Side-chain replacements in a minibinder designed against a C40 family peptidase

The target is a C40 family peptidase from an Armatimonadota bacterium.

Target sequence: MKPTTDEAADALIMRLVAEAREEKATTVSDSEASAKLKSKAVQQALKLRGSRYRYGGSSRGGFDCSGFTQYVYKRMGVNLPHSSAAQFKCGEPVARKDLKPGDLVFFGRGSRYVGHVGIYIGDNQFVHASNPSRGVVVDSLSAKYYASRYRGARRVRK

Starting binder sequence: QKYHIPMSREFSDEFAKFVKKNKKLGKSLEELLKLIKKEFEFESLEEAKEYYKQFKKWFGWLLQ

Folding the sequences together gives this model.
Amino acid sequence: MKPTTDEAADALIMRLVAEAREEKATTVSDSEASAKLKSKAVQQALKLRGSRYRYGGSSRGGFDCSGFTQYVYKRMGVNLPHSSAAQFKCGEPVARKDLKPGDLVFFGRGSRYVGHVGIYIGDNQFVHASNPSRGVVVDSLSAKYYASRYRGARRVRK
Amino acid sequence: QKYHIPMSREFSDEFAKFVKKNKKLGKSLEELLKLIKKEFEFESLEEAKEYYKQFKKWFGWLLQ
Repeated sequence: MKPTTDEAADALIMRLVAEAREEKATTVSDSEASAKLKSKAVQQALKLRGSRYRYGGSSRGGFDCSGFTQYVYKRMGVNLPHSSAAQFKCGEPVARKDLKPGDLVFFGRGSRYVGHVGIYIGDNQFVHASNPSRGVVVDSLSAKYYASRYRGARRVRK
Repeated sequence: QKYHIPMSREFSDEFAKFVKKNKKLGKSLEELLKLIKKEFEFESLEEAKEYYKQFKKWFGWLLQ
């Protein structure tokens, strides 16, 4: 005897439910890989504290702001453009309240000019290649200069 | 002690381009600082003047 229409529908539903559960398990695994990537990125960024600033730099000999983030994420298998403006269009936007270590944080001067980029490290702090006098340093998002110029954040993935 | 304002390559390039353009047009230093303040949205002429001074020190070669 052939299965009833209801039996065929039930079998299809059970198959779809099983497939959805398998996809959910895969998604959880991808989330774990993403969290590990961000922790590793922060560790790499902090090891570079004290590095020199260099206009156009993207190596240990010296960094500019987007060259620093590019270098850190390249070692994580993520290729970022050497431009803070272009990096501001990478990955997914992140609300200030949802910042997590590894997120890229961006600062501007007015509406026309892409300013500066760093890597959020938690506790309202970020690491960045600041300027020739400071090099790669940790600063606070709460400091007056950065608080008033905050433009947003991006979360990048492999 | 240390100058705390961050520098970016892209902003530095645009800044140098703007300064060179206006110097070729014969703008005085005072006129140039007013144009810099407006174009790059500095909060005061004093901020614009300090930035320009520091920029010349670090990246003056971009202005040549």

All structures are computed, and every effect on binding is inferred from those models rather than measured.

The first variant changes the binder from P to L at position 6, F to D at position 11 and S to T at position 12. Loop residue P6 rests on target H116, Y145 and Y146, while in the first helix F11 lies against target R109 and Y113 and S12 grazes Y55. The variant is a better predicted binder and becomes the parent sequence. L6 extends its reach to target F107 and R149, D11 only brushes R109, and T12 sits against Y55. No single replacement can be credited.

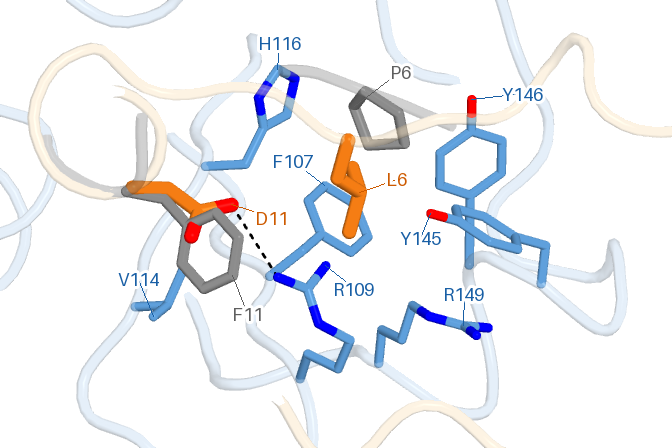
P to L at position 6 and F to D at position 11 near target F107, R109, H116, Y145 and Y146, with old side chains gray, new ones orange and target residues blue. Each close-up shows one of several predicted models, with close polar atoms joined by dashes; the discussion ignores those that don't recur across predictions.

Binder W58, in the third helix, covers target N131, P132 and S133 and hydrogen-bonds to S133. With W to N at position 58, the modelled interaction gets much weaker. N58 touches only P132, probably because a small amide cannot span the loop as the indole does.

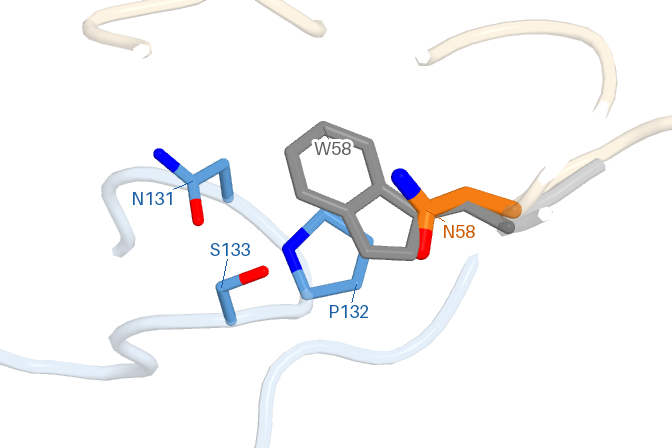
W to N at position 58, with target N131, P132 and S133.

The next replacement is H to S at position 4, where the binder's loop histidine lies against target Y145 and Y146 and hydrogen-bonds to Y146. The result is a predicted loss. S4 keeps contact with Y145, including a backbone hydrogen bond, but appears too short to reach Y146.

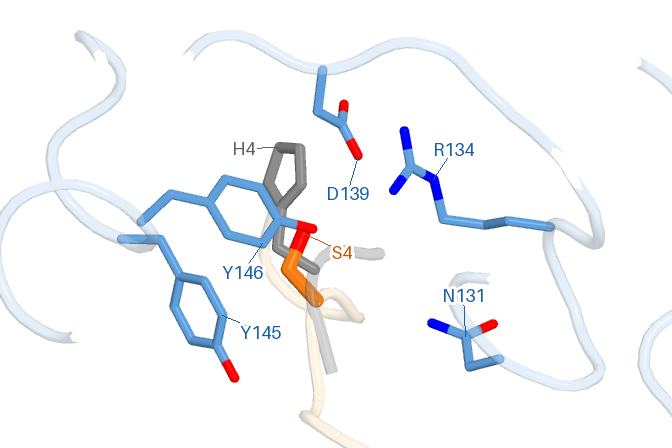
H to S at position 4, with target R134, Y145 and Y146.

W to E at position 61 removes a third-helix ring that leans on target Y55. Predicted binding is essentially unchanged, and the parent sequence is retained. E61 makes no lasting target contact, suggesting that the ring adds little where other binder residues already surround Y55.

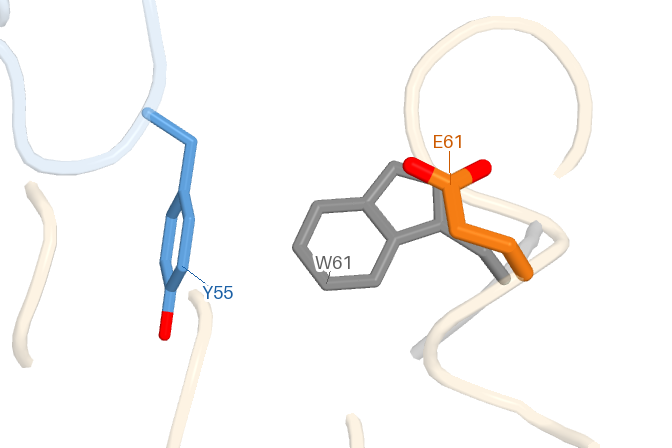
W to E at position 61, with target Y55.

H to G at position 4 removes the side chain that meets target Y145 and Y146. This variant is expected to be a weaker binder. G4 keeps only the backbone hydrogen bond to Y145. Binder Y3 gains contacts with both tyrosines, but these apparently do not make up for the imidazole.

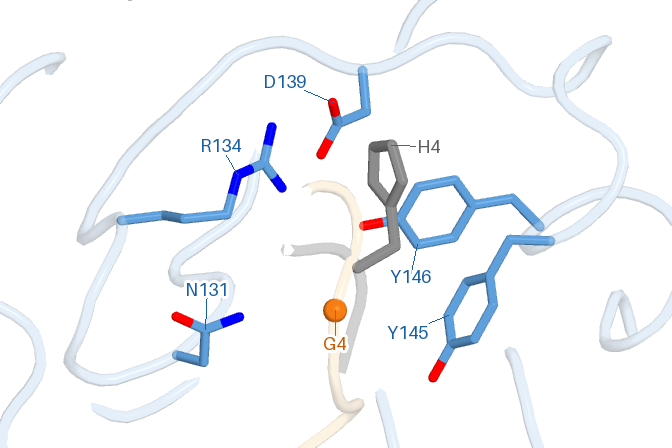
H to G at position 4, with target R134, Y145 and Y146.

W to Y at position 58 puts a different aromatic ring where the indole covers target N131 to S133. It gives a poorer predicted binder. Y58 touches P132 and S133 but loses N131 and the hydrogen bond. The loss is milder than with asparagine, consistent with a preference for a broad ring.

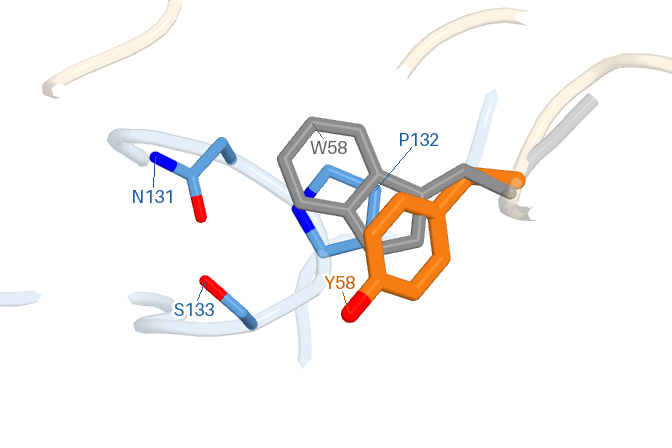
W to Y at position 58, with target N131, P132 and S133.

In the first helix, binder D13 touches and hydrogen-bonds to target Y55. With D to E at position 13, the modelled interaction gets stronger, and this variant becomes the parent sequence. E13 makes the same contacts, so they do not explain the gain, although the extra methylene may let the carboxylate meet the tyrosine with less strain.

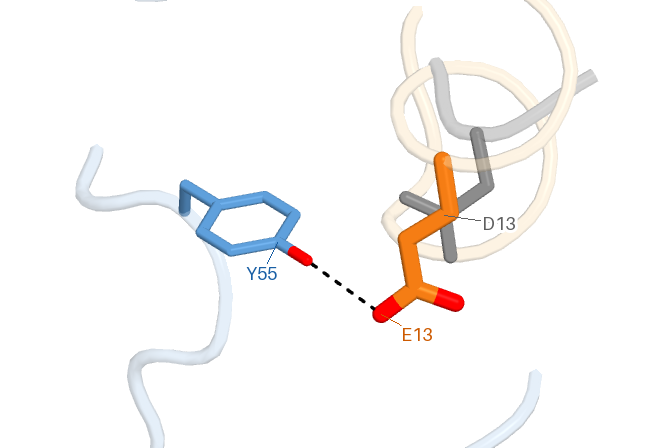
D to E at position 13, with target Y55.

W to N at position 58 is now made in the E13 background, where the indole still spans target N131 to S133. A large predicted loss follows. N58 again reaches only P132, supporting the inference that this loop needs broad coverage.

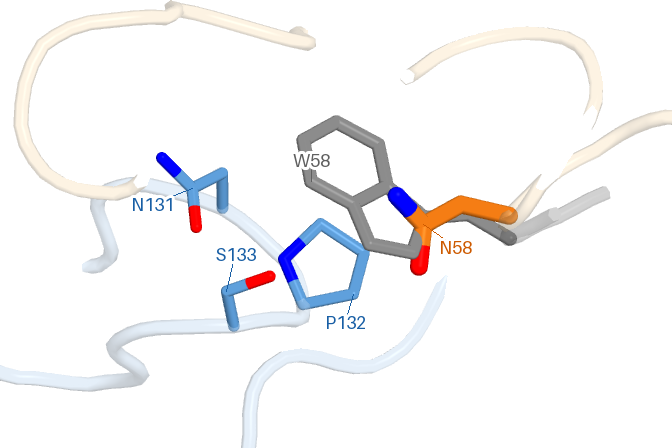
W to N at position 58, with target N131, P132 and S133.

Binder F42, in the loop after the second helix, lies against target R109. F to N at position 42 yields a much poorer predicted binder. N42 has no persistent target contact. An aromatic face suits an arginine side chain, and the ring may also help hold the binder's loop in shape.

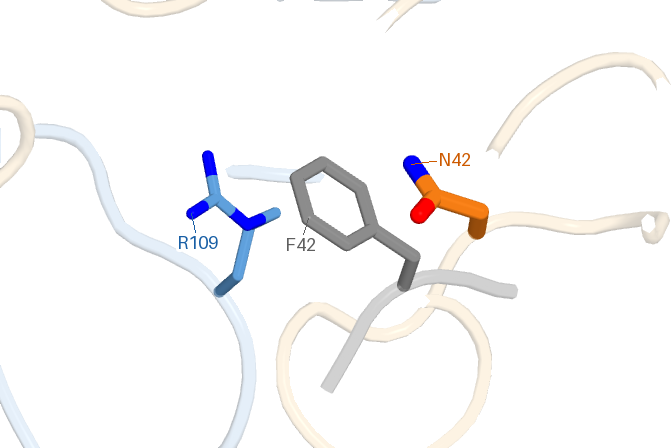
F to N at position 42, with target R109.

E to W at position 39 replaces a second-helix residue that only skims target R112. The modelled interaction gets far weaker. W39 settles against target R109, while binder F40 loses its backbone hydrogen bond to that arginine. The bulky ring may disturb its neighbours, and it removes a negative charge beside a basic surface.

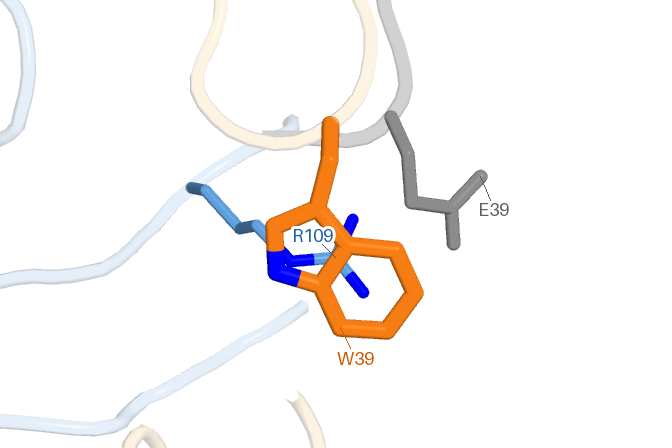
E to W at position 39, with target R109 and the old binder laid onto the new pose.

Binder L6 contacts target F107, H116, Y145, Y146 and R149. After L to A at position 6, the design is expected to be a weaker binder. A6 lies instead by target Y53 and N131, with backbone hydrogen bonds to H116 and S130. A methyl group seems insufficient to anchor the loop on the aromatic patch.

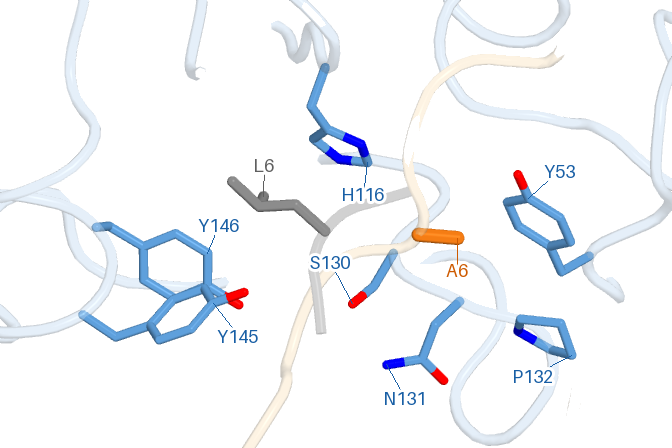
L to A at position 6, with target Y53, H116, S130, N131, Y145 and Y146.

Another variant combines I to L at position 5, L to M at position 6 and E to S at position 47. The I5 backbone hydrogen-bonds to target N131, L6 occupies the aromatic patch, and E47 in the third helix forms a salt bridge with target R149. Together they bring a large predicted loss. L5 and M6 preserve the old contacts, whereas S47 loses the salt bridge. That is a plausible cause, but the replacements are not tested separately.

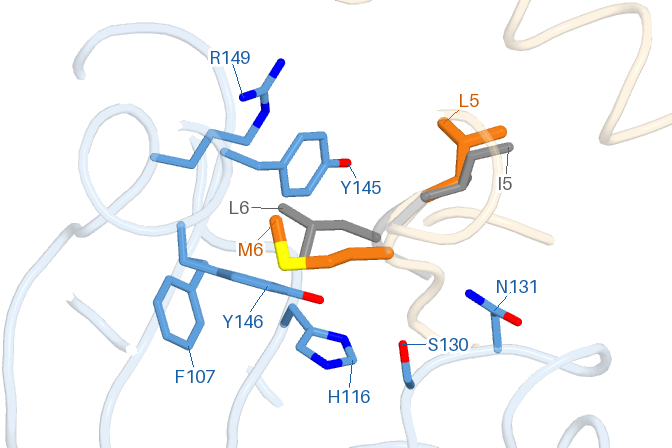
L to M at position 6 and I to L at position 5, with target F107, H116, N131, Y145, Y146 and R149.

M to Q at position 7 alters a loop residue that rests on target N131 and hydrogen-bonds through its backbone to H116. The variant is a far poorer predicted binder. Q7 makes only a backbone hydrogen bond to target Y53, and binder residues 5, 6 and 8 each lose a contact. A polar amide may suit this site less well than the nonpolar thioether.

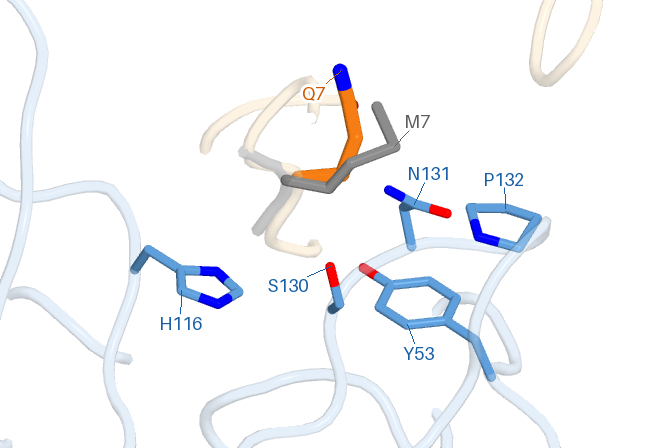
M to Q at position 7, with target Y53, H116, S130 and N131.

Binder T12 sits against target Y55. With T to K at position 12, the design is expected to be a much weaker binder. K12 retains Y55 and adds a hydrogen bond to target Y53, but binder residues 3, 5 and 6 lose backbone hydrogen bonds. The long, charged side chain may be accommodated at the expense of the N-terminal loop.

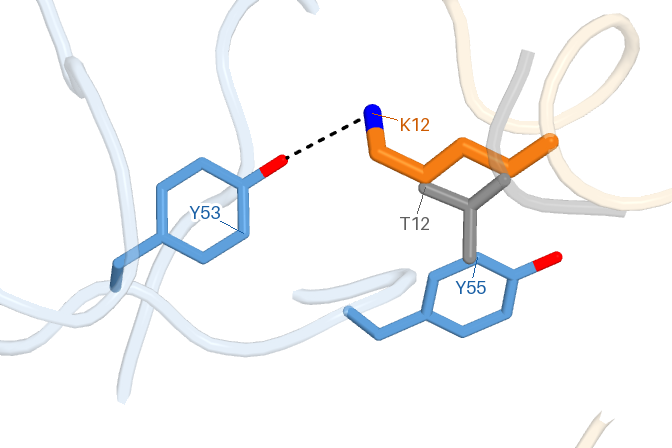
T to K at position 12, with target Y53 and Y55.

L to P at position 6 restores the starting residue in place of the leucine that contacts target F107, H116, Y145, Y146 and R149. This is a predicted gain, and the variant becomes the parent sequence. P6 touches H116, S130, Y145 and Y146. Binder H4 loses its tyrosine contacts, but Y3 and M7 gain backbone hydrogen bonds to target S133 and Y53. Proline may stiffen the loop favorably while still covering the aromatic patch. The first variant's gain therefore probably came from position 11, position 12 or both.

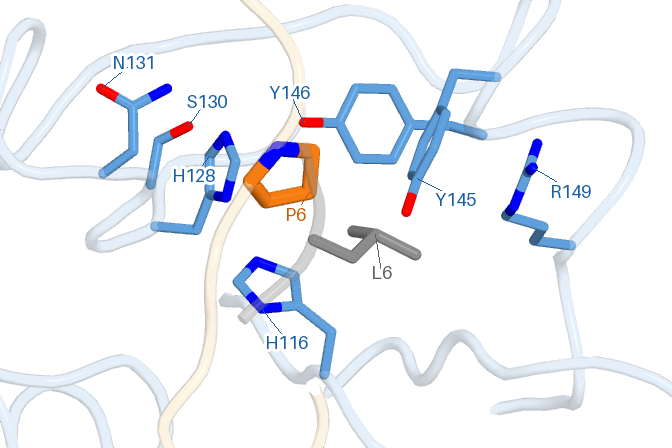
L to P at position 6, with target H116, S130, Y145 and Y146.

P to D at position 6, E to K at position 13 and L to V at position 35 are made together. P6 rests on the aromatic patch, E13 hydrogen-bonds to target Y55, and L35 in the second helix makes no regular target contact. The modelled interaction gets much weaker. D6 hydrogen-bonds to target S130 and Y146, K13 hardly reaches Y55, and V35 stays off the target. Lost loop rigidity, the charge reversal or altered packing within the binder could each contribute.

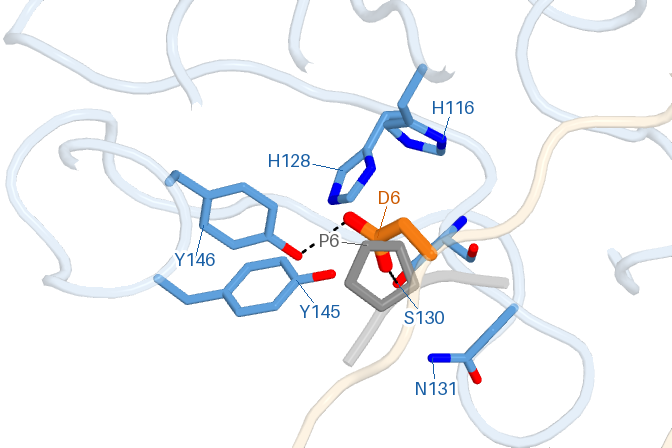
P to D at position 6, with target H116, S130, Y145 and Y146.

M to Q at position 7 is repeated alongside P6, where the methionine touches target N131 and makes backbone hydrogen bonds to Y53 and S130. The predicted loss is again large. Q7 keeps all these contacts and adds others, although binder residues 3, 6 and 9 each lose one. The contacts give no clear explanation, but the cost of partly burying an amide would fit both backgrounds.

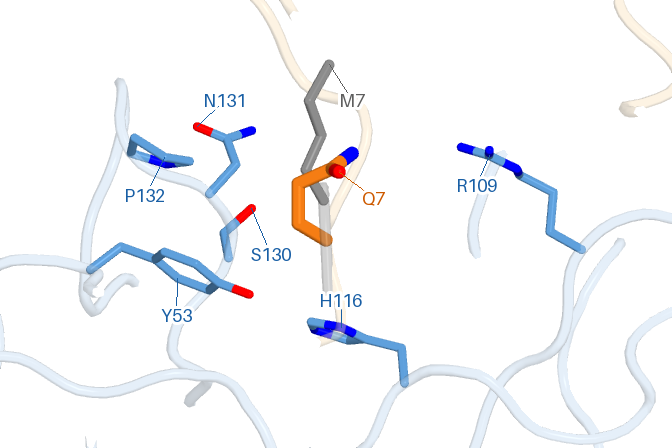
M to Q at position 7, with target Y53, H116, S130 and N131.

The best design carries F to D at position 11, S to T at position 12 and D to E at position 13. It is a far better predicted binder than the starting design, with a confidently modelled interface.

Final binder sequence: QKYHIPMSREDTEEFAKFVKKNKKLGKSLEELLKLIKKEFEFESLEEAKEYYKQFKKWFGWLLQ

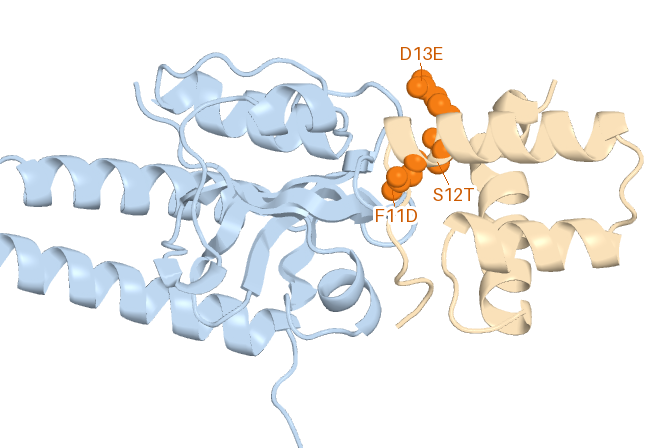
The final complex, with the target pale blue, the binder pale orange and the side chains that differ from the start as orange spheres.

The predictions favor an N-terminal binder loop that makes backbone hydrogen bonds to target Y53, S130, N131 and S133, with proline at position 6 against H116, Y145 and Y146, methionine at position 7 and, at least alongside L6, histidine at position 4. In the first helix, they favor glutamate at position 13 beside target Y55, together with D11, which hydrogen-bonds to target Y113 in the final model, and T12. Binder R9 pairs with target D64 and binder E10 hydrogen-bonds to target S83 and S84, though neither is varied. Target N131 to S133 appears to need tryptophan at position 58, while the basic surface around R109 suits an acid at position 39. Phenylalanine is preferred at position 42 despite having no steady target contact in the final model, whereas position 61 tolerates glutamate. The models argue against smaller side chains at positions 4, 42 and 58, alanine at 6, glutamine at 7, lysine at 12 and tryptophan at 39, even when a replacement makes new contacts of its own.